The target is flagellar protein FlgN from Rhodanobacteraceae: MSPNLQAELGAALRTVLDEMSATATQLINVLDEEREALEAADAKALNRSGEAKQMLLRRLEQLDVERLHLSNTSTEAAQQTDSIWRDLLKSLAVCRDKNQRNGALVNQRLTQVRRALSVLTGSDSQVGTYGQNGAVRSAHRSVPLAQV

The starting nanobody, numbered sequentially along its chain: DVQLVESGGGLVQAGGSLRVSCAASGRTSLISYMGWFRQAPGKEREFVAAINWVTGKTYYADSVKGRFTISRDSAKNTVYLQMNSLKPEDTAVYYCAASRNLPKSYIGNSEKYGYWGQGTQVTVSS

Folding the sequences together gives this model.
Amino acid sequence: MSPNLQAELGAALRTVLDEMSATATQLINVLDEEREALEAADAKALNRSGEAKQMLLRRLEQLDVERLHLSNTSTEAAQQTDSIWRDLLKSLAVCRDKNQRNGALVNQRLTQVRRALSVLTGSDSQVGTYGQNGAVRSAHRSVPLAQV
Amino acid sequence: DVQLVESGGGLVQAGGSLRVSCAASGRTSLISYMGWFRQAPGKEREFVAAINWVTGKTYYADSVKGRFTISRDSAKNTVYLQMNSLKPEDTAVYYCAASRNLPKSYIGNSEKYGYWGQGTQVTVSS
């Protein structure tokens, strides 16, 4: 691989990781707003934060596809950005933890509205964390990044 | 890589209204918060208002709540500050600021914003 191509791949991978890091920060802030909306029973704010959360998760998924492609194309670029990747994983862990806490708040509400039709939360074996049908899957909260 | 340009400052009588604008350009999709700060002569720069760039949620300093409204136009990458019921103590240079990696707990901390406009003078006369 030519030195110019390696440099271009390294710069591209760094750009993608910087974008993922900024998106994770945006997501942390959205999750804090979601918690506040749940605590205040503010339906408009909750809808707004839910929409933002879905948008940010889609952006992370798209960026992760490009990250995987670039890191698989250049082992050197992947090694040179490993510290950025590890910091990003810490930010995503914060997102996961905040999302789990927010999910617990949602579950408290669902127990109060047992007659409400649930789309995919029909399994009673899933205690505590299912706020909506397949909340992790249907909200696209299951991000492949958790395995990297 | 983010540039901010304010406009709309001027002279207005107490009790009047004024709107200032901040146009953002460059790599704006990664902004977490945009906000307004102000600085009167001899005083420290103080927080006025901020908006979450993604959700549109707004935040205000206590001194301006109910009188000022921050808003955004995502299509134009522009943030507005509508200032109503202006008082002489609102006289200051108003600065637009943006940050890419700002947690919510720091929205009032001017030193945590990485991008700044040139400022626009707002003068409120008696």
């Amino acid at each position: 691989m030519s030195p110019n191509l390696q440099a271009e791949l390294g710069a591209a991978l760094r750009t993608v990781l910087d974008e993922m890091s900024a998106t994770a920060t945006q997501l942390i802030n959205v999750l804090d707003e979601e918690r506040e909306a749940l605590e205040a029973a503010d339906a408009k704010a909750l809808n707004r934060s839910g929409e933002a959360k879905q948008m940010l998760l889609r952006r992370l998924e798209q960026l992760d596809v490009e990250r995987l492609h670039l890191s698989n194309t250049s082992t050197e670029a992947a090694q040179q950005t490993d510290s950025i990747w590890r910091d990003l994983l810490k930010s995503l862990a914060v997102c996961r933890d905040k999302n789990q806490r927010n999910g617990a708040l949602v579950n408290q509400r669902l127990t109060q509205v047992r007659r409400a039709l649930s789309v995919l939360t029909g399994s009673d074996s899933q205690v505590g964390t299912y706020g909506q049908n397949g909340a992790v899957r249907s909200a696209h909260r299951s991000v492949p990044l958790a395995q990297v | 890589d983010v540039q901010l340009v304010e406009s709309g400052g001027g002279l207005v009588q107490a009790g009047g209204s004024l709107r200032v604008s901040c146009a953002a350009s460059g790599r704006t999709s990664l902004i977490s918060y945009m906000g307004w700060f102000r600085q009167a002569p001899g005083k420290e720069r103080e927080f006025v208002a901020a908006i979450n760039w993604v959700t549109g949620k707004t935040y205000y300093a206590d001194s301006v709540k109910g009188r000022f409204t921050i808003s955004r136009d995502s299509a134009k990458n522009t943030v507005y500050l509508q200032m109503n019921s202006l008082k002489p103590e609102d006289t200051a240079v108003y600065y637009c600021a943006a940050s890419r990696n700002l947690p919510k707990s720091y929205i009032g901390n001017s030193e945590k914003y990485g991008y700044w406009g040139q400022g626009t003078q707002v003068t409120v006369s008696s």

All structures and binding effects described here are computed predictions, not measurements.

## Thr55Glu+Lys104Tyr

Which direction does predicted binding move with Thr55Glu+Lys104Tyr? Sharply downward, so the starting design remains the incumbent, the best so far and the base for the next swaps.

The binder's Thr55, in CDR2, hydrogen-bonds to target Glu33, and its Lys104, in CDR3, forms a salt bridge with target Glu36. The variant has no reliable pose, but adding a negative charge and removing a positive one probably suits this acidic patch badly.

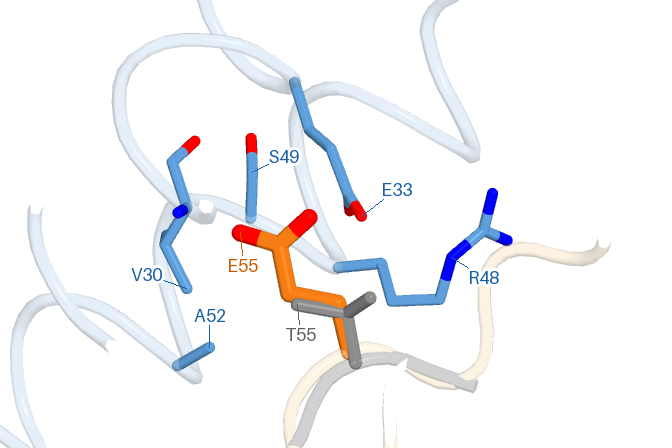
Thr55Glu overlaid on the earlier pose, with the old side chain gray, the new one orange and target residues, including Val30, Glu33 and Arg48, blue. Only one of the repeated predictions is pictured each time, with dashes for its possible hydrogen bonds; the text goes by what most predictions agree on, which may be fewer bonds.

## Leu30Thr+Tyr33Lys

Is Leu30Thr+Tyr33Lys predicted to be a poorer binder than the incumbent? Yes, a far poorer one.

In the incumbent's CDR1, Leu30 rests against target Glu19 and Ala22, and Tyr33 against target Asn29. A small polar threonine and a charged lysine may be unable to replace that packing, though the variant cannot be placed well enough to tell.

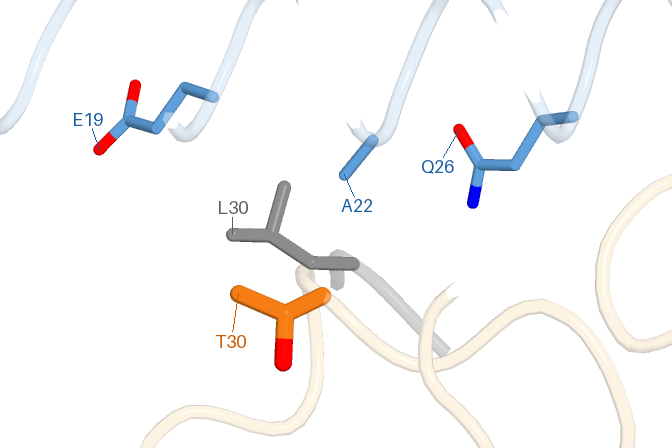
Leu30Thr overlaid on the earlier pose, beside target Glu19, Ala22 and Gln26.

## Ser32Leu+Asn52Tyr

True or false: Ser32Leu+Asn52Tyr is expected to outperform the incumbent. False, it is expected to fall far short.

The binder's Ser32 only grazes target Gln26 and Asn29, while its Asn52 hydrogen-bonds to target Glu33. No dependable pose emerges. Both swaps add bulk, so crowding and loss of that bond are plausible causes.

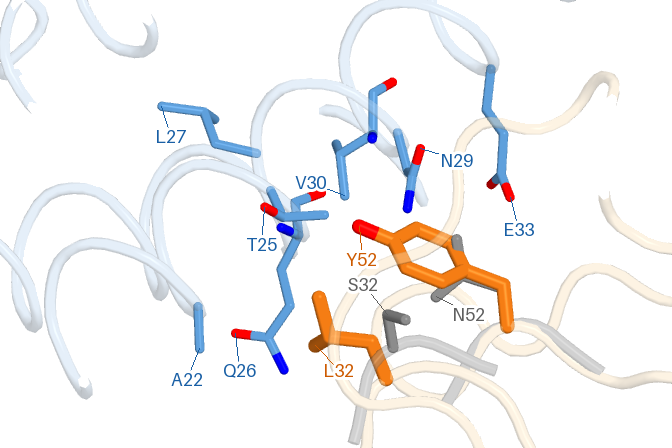
Ser32Leu+Asn52Tyr overlaid on the earlier pose, near target Gln26, Asn29 and Glu33.

## Tyr33Phe+Lys104Arg

Where does modelled binding go with Tyr33Phe+Lys104Arg? Strongly upward, and this variant becomes the incumbent.

Binder Phe33 lies against target Asn29 as tyrosine did, minus the hydroxyl. Binder Arg104 keeps lysine's backbone hydrogen bond to target Asn29 and salt bridge with Glu36, and adds packing against Asp32, despite the like charge of target Arg35 nearby. Its broad charged group may suit these acidic residues. Elsewhere, binder Thr55 now meets target Val30, and binder Asn101 touches target Ala22 and hydrogen-bonds to its backbone. Neither swap can be credited alone.

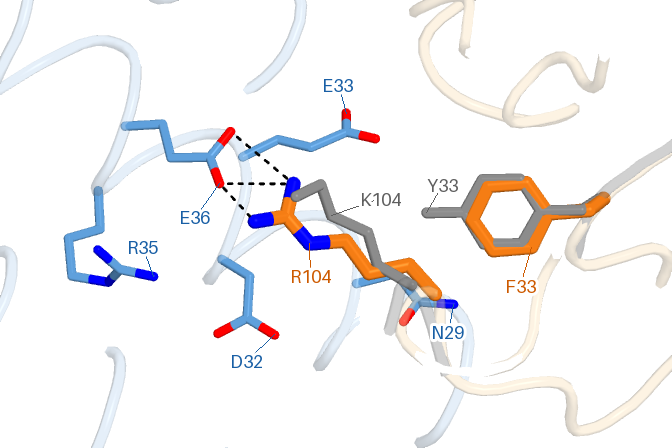
Tyr33Phe+Lys104Arg with target Asn29, Asp32, Glu33, Arg35 and Glu36.

## Ser29Phe+Leu102Ile

Is Ser29Phe+Leu102Ile a poorer predicted binder than the new incumbent? Yes, by a wide margin.

Binder Ser29 makes backbone hydrogen bonds to target Gln26 and Arg59; phenylalanine keeps only the first and leans on target Glu19. Binder Ile102 preserves leucine's backbone bond to target Asn29. The binder's Arg27 gains a salt bridge with target Asp18, while its Asn101 leaves target Ala22. The altered side-chain shapes may shift both loops unfavorably.

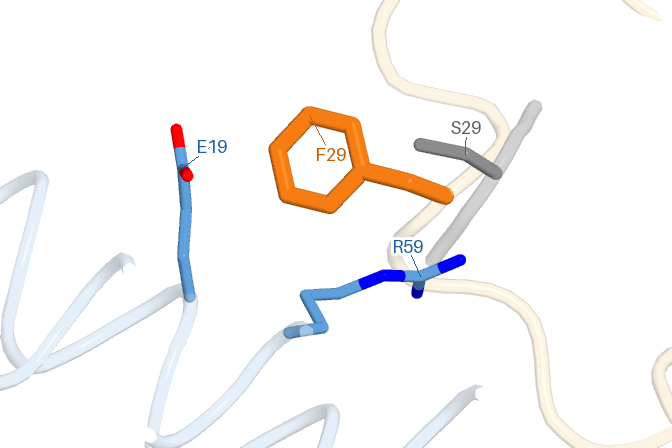
Ser29Phe with target Glu19 and Arg59.

## Ser29Phe+Phe33Tyr

True or false: Ser29Phe+Phe33Tyr would beat the incumbent in computed binding. False, it would trail badly.

Binder Phe29 again touches target Glu19 and lacks the bond to Arg59, while the restored tyrosine still meets target Asn29. The binder's Arg27 and Leu30 both lose target Glu19, and its Asn101 loses the bond to target Ala22. A new salt bridge from binder Arg100 to target Asp18 apparently cannot offset a disturbed CDR1.

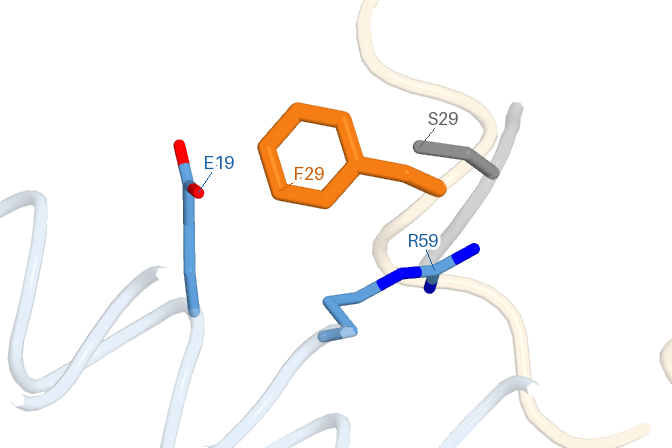
Ser29Phe in this variant, beside target Glu19 and Arg59.

## Phe33Tyr+Asn101Gly

Which way does predicted binding move with Phe33Tyr+Asn101Gly? Downward.

Either ring at binder position 33 sits against target Asn29. In CDR3, glycine gives up Asn101's packing and hydrogen bond with target Ala22 and only brushes Thr25. The cost could come from that loss, from the added hydroxyl, or from both.

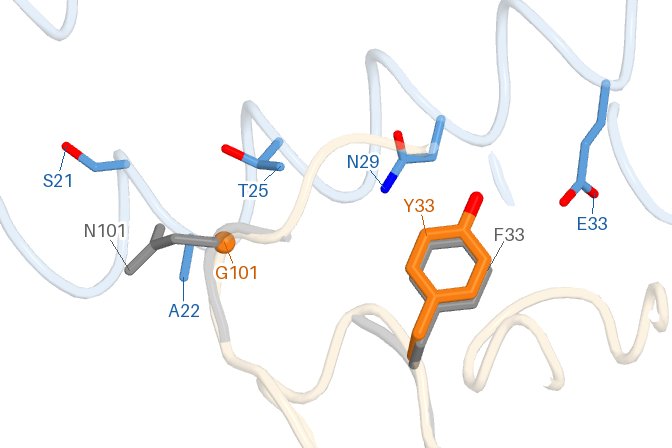
Phe33Tyr+Asn101Gly with target Ala22, Thr25, Asn29 and Glu33.

## Ile31Met+Arg104Ser

Is Ile31Met+Arg104Ser expected to bind more poorly than the incumbent? Yes, more poorly.

Binder Met31 loses isoleucine's backbone hydrogen bond to target Gln26, and binder Ser29 loses its own. Binder Ser104 adds contacts with target Asn29 but cannot form the salt bridge with Glu36. New hydrogen bonds to target Gln26 and Thr25 appear elsewhere, yet seem not to repay the losses.

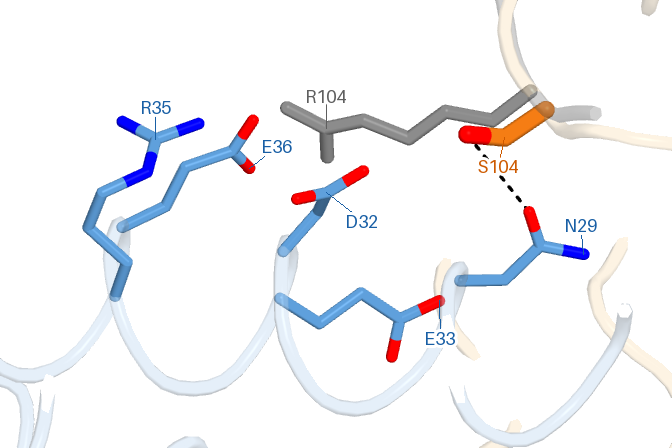
Arg104Ser with target Asn29, Asp32, Arg35 and Glu36.

## Ser32Thr+Phe33Leu

True or false: Ser32Thr+Phe33Leu is predicted to outperform the incumbent. False, it is predicted to do much worse.

The variant finds no trustworthy pose. Threonine adds a methyl group where binder Ser32 skims target Thr25, Gln26 and Asn29, and leucine removes the flat ring lying against that same Asn29. Either could spoil the fit of CDR1 along the helix.

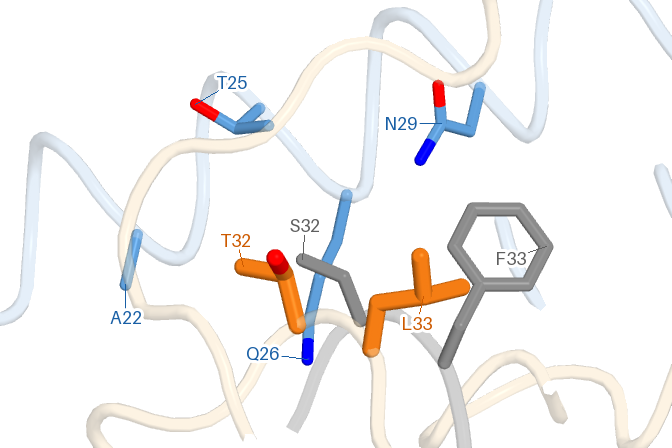
Ser32Thr+Phe33Leu with target Ala22, Thr25, Gln26 and Asn29.

## Val54Phe+Tyr59Gln

In which direction does Val54Phe+Tyr59Gln take modelled binding? Steeply downward.

In the incumbent's CDR2, Val54 nestles among target Gln26, Ala52 and Leu56, and Tyr59 hydrogen-bonds to target Glu33. Phenylalanine may be too large for that niche and glutamine too short for that bond, but the variant's placement is too uncertain to confirm either.

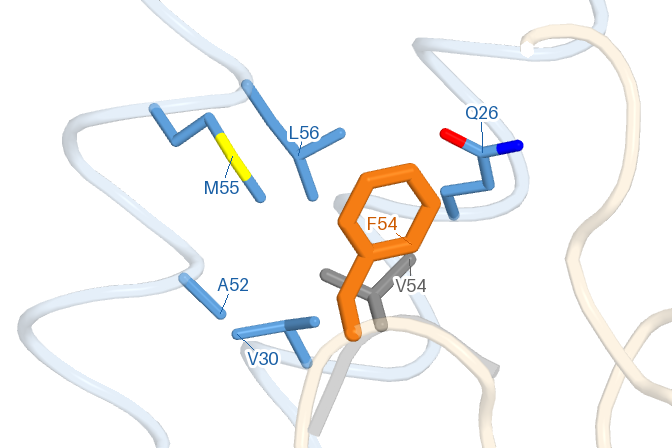
Val54Phe with target Gln26, Val30, Ala52, Met55 and Leu56.

## Ile31Val+Arg104Phe

Is Ile31Val+Arg104Phe computed to be a poorer binder than the incumbent? Yes, much poorer.

Both binder positions keep their backbone hydrogen bonds, Val31 to target Gln26 and Phe104 to target Asn29. The ring lies against target Asp32 and Glu36 with no charge to pair with them, probably a poor trade for a salt bridge. Binder Thr55 also picks up target Arg48, while binder Asn101 loses target Ala22.

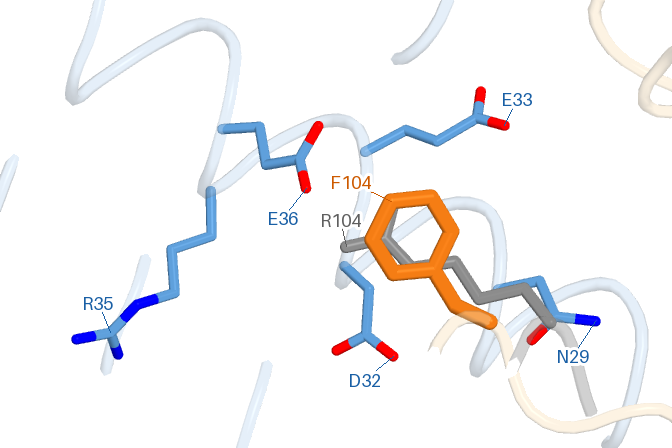
Arg104Phe with target Asn29, Asp32, Arg35 and Glu36.

## Leu30Tyr+Leu102Pro

True or false: Leu30Tyr+Leu102Pro would surpass the incumbent in predicted binding. False, it would lag far behind.

No convincing pose is found. Tyrosine may crowd the spot where binder Leu30 meets target Glu19 and Ala22. Proline constrains the backbone and lacks an amide hydrogen, which could disrupt the backbone bond from binder Leu102 to target Asn29.

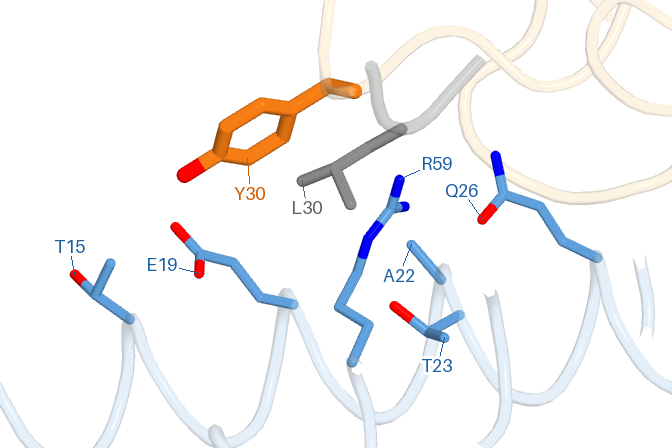
Leu30Tyr overlaid on the earlier pose, near target Glu19, Ala22, Gln26 and Arg59.

## Arg27Lys+Phe33Met

Where does computed binding move with Arg27Lys+Phe33Met? Far downward.

Binder Arg27 forms a salt bridge with target Glu19, whereas lysine, equally charged but shorter, holds no lasting contact. Binder Met33 scarcely reaches target Asn29, and binder Asn101 parts from target Ala22. Reach and shape seem to matter here, beyond charge and hydrophobicity.

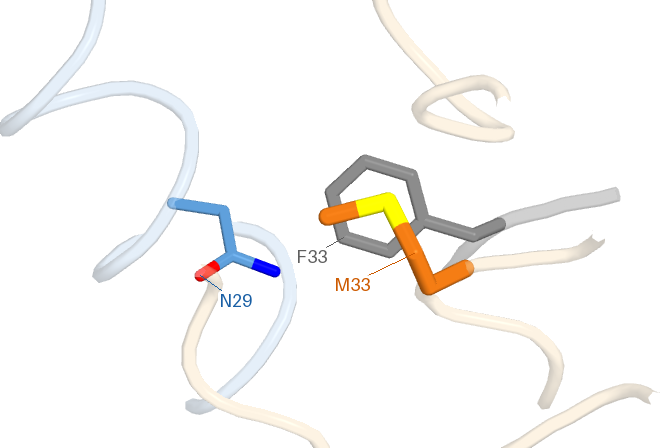
Phe33Met with target Asn29.

## Ile31Leu+Asn101Gly

Is Ile31Leu+Asn101Gly a poorer predicted binder than the incumbent? No, it is a better one, and it takes over as incumbent.

Binder Leu31 keeps the backbone hydrogen bond to target Gln26, and its neighbor Leu30 gains one. Binder Gly101 again gives up target Ala22 and only brushes Thr25, so asparagine's contacts appear dispensable. The same glycine loses ground alongside Phe33Tyr, suggesting that the partner swap matters. Leucine, which branches farther from the backbone than isoleucine, may let CDR1 settle better.

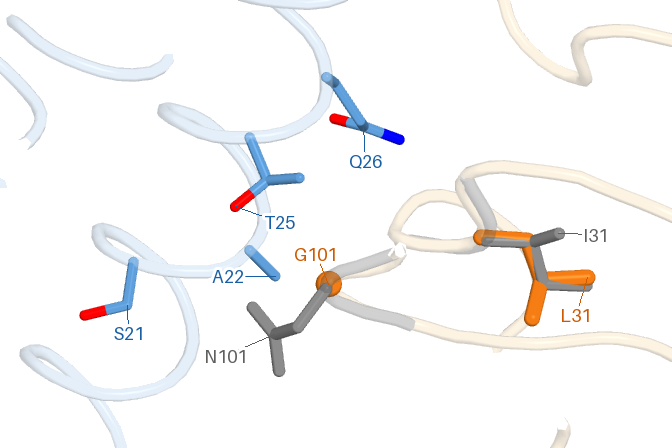
Ile31Leu+Asn101Gly with target Ser21, Ala22, Thr25 and Gln26.

## Phe33Tyr+Leu102Ile

True or false: Phe33Tyr+Leu102Ile is expected to outperform this incumbent. False, it is expected to underperform heavily.

Binder Tyr33 still rests on target Asn29, and binder Ile102 retains the backbone bond to it. The only contact lost is the backbone bond from binder Leu30 to target Gln26, which hardly explains so large a drop.

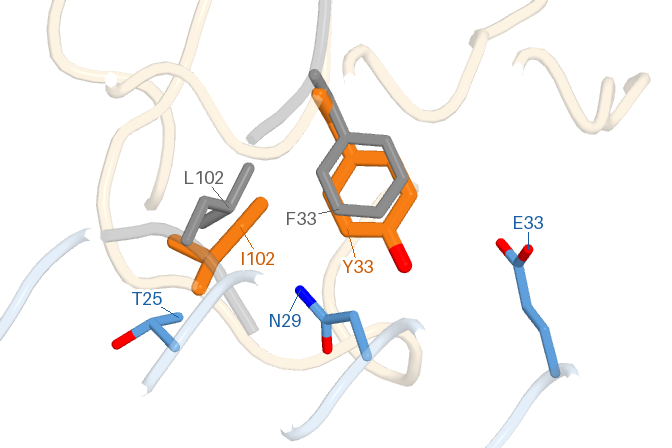
Phe33Tyr+Leu102Ile with target Thr25, Asn29 and Glu33.

## The resulting design

Which design comes out best? The one carrying Ile31Leu+Tyr33Phe+Asn101Gly+Lys104Arg, which has a confidently modelled interface and far better predicted binding than the start.

Its sequence: DVQLVESGGGLVQAGGSLRVSCAASGRTSLLSFMGWFRQAPGKEREFVAAINWVTGKTYYADSVKGRFTISRDSAKNTVYLQMNSLKPEDTAVYYCAASRGLPRSYIGNSEKYGYWGQGTQVTVSS

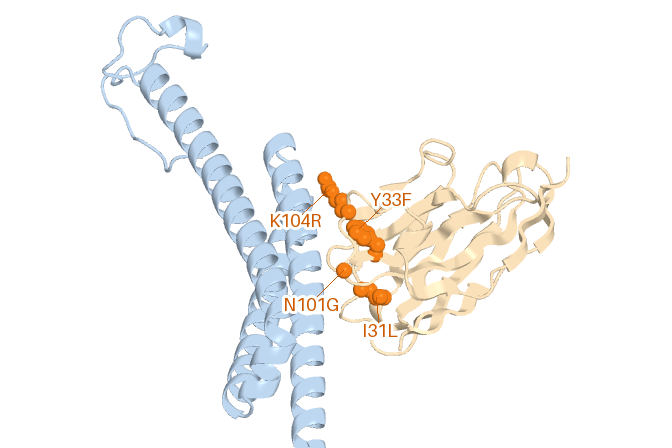
The whole final complex, with the target pale blue, the binder pale orange and side chains that differ from the start as orange spheres.

What does FlgN want from a binder? The predictions favor backbone hydrogen bonds to its helical face, from binder positions 29 to 31 to target Gln26 and from binder Leu102 and Arg104 to target Asn29. On either side they favor long, positive side chains, with binder Arg27 pairing with target Glu19, and binder Lys57 and Arg104 with target Glu36. The binder's neutral, polar Asn52, Thr55 and Tyr59 supply hydrogen bonds to target Glu33.

The favored nonpolar binder residues are leucine at 30, 31 and 102, phenylalanine at 33 and a compact valine at 54, with glycine acceptable at 101.

Because the swaps come in pairs, each warning is tentative. The predictions disfavor lysine at binder position 27, an acid at 55, an uncharged residue at 104, bulky rings at 29, 30, 52 or 54, larger residues at 32, isoleucine or proline at 102, and replacing Phe33, even with tyrosine.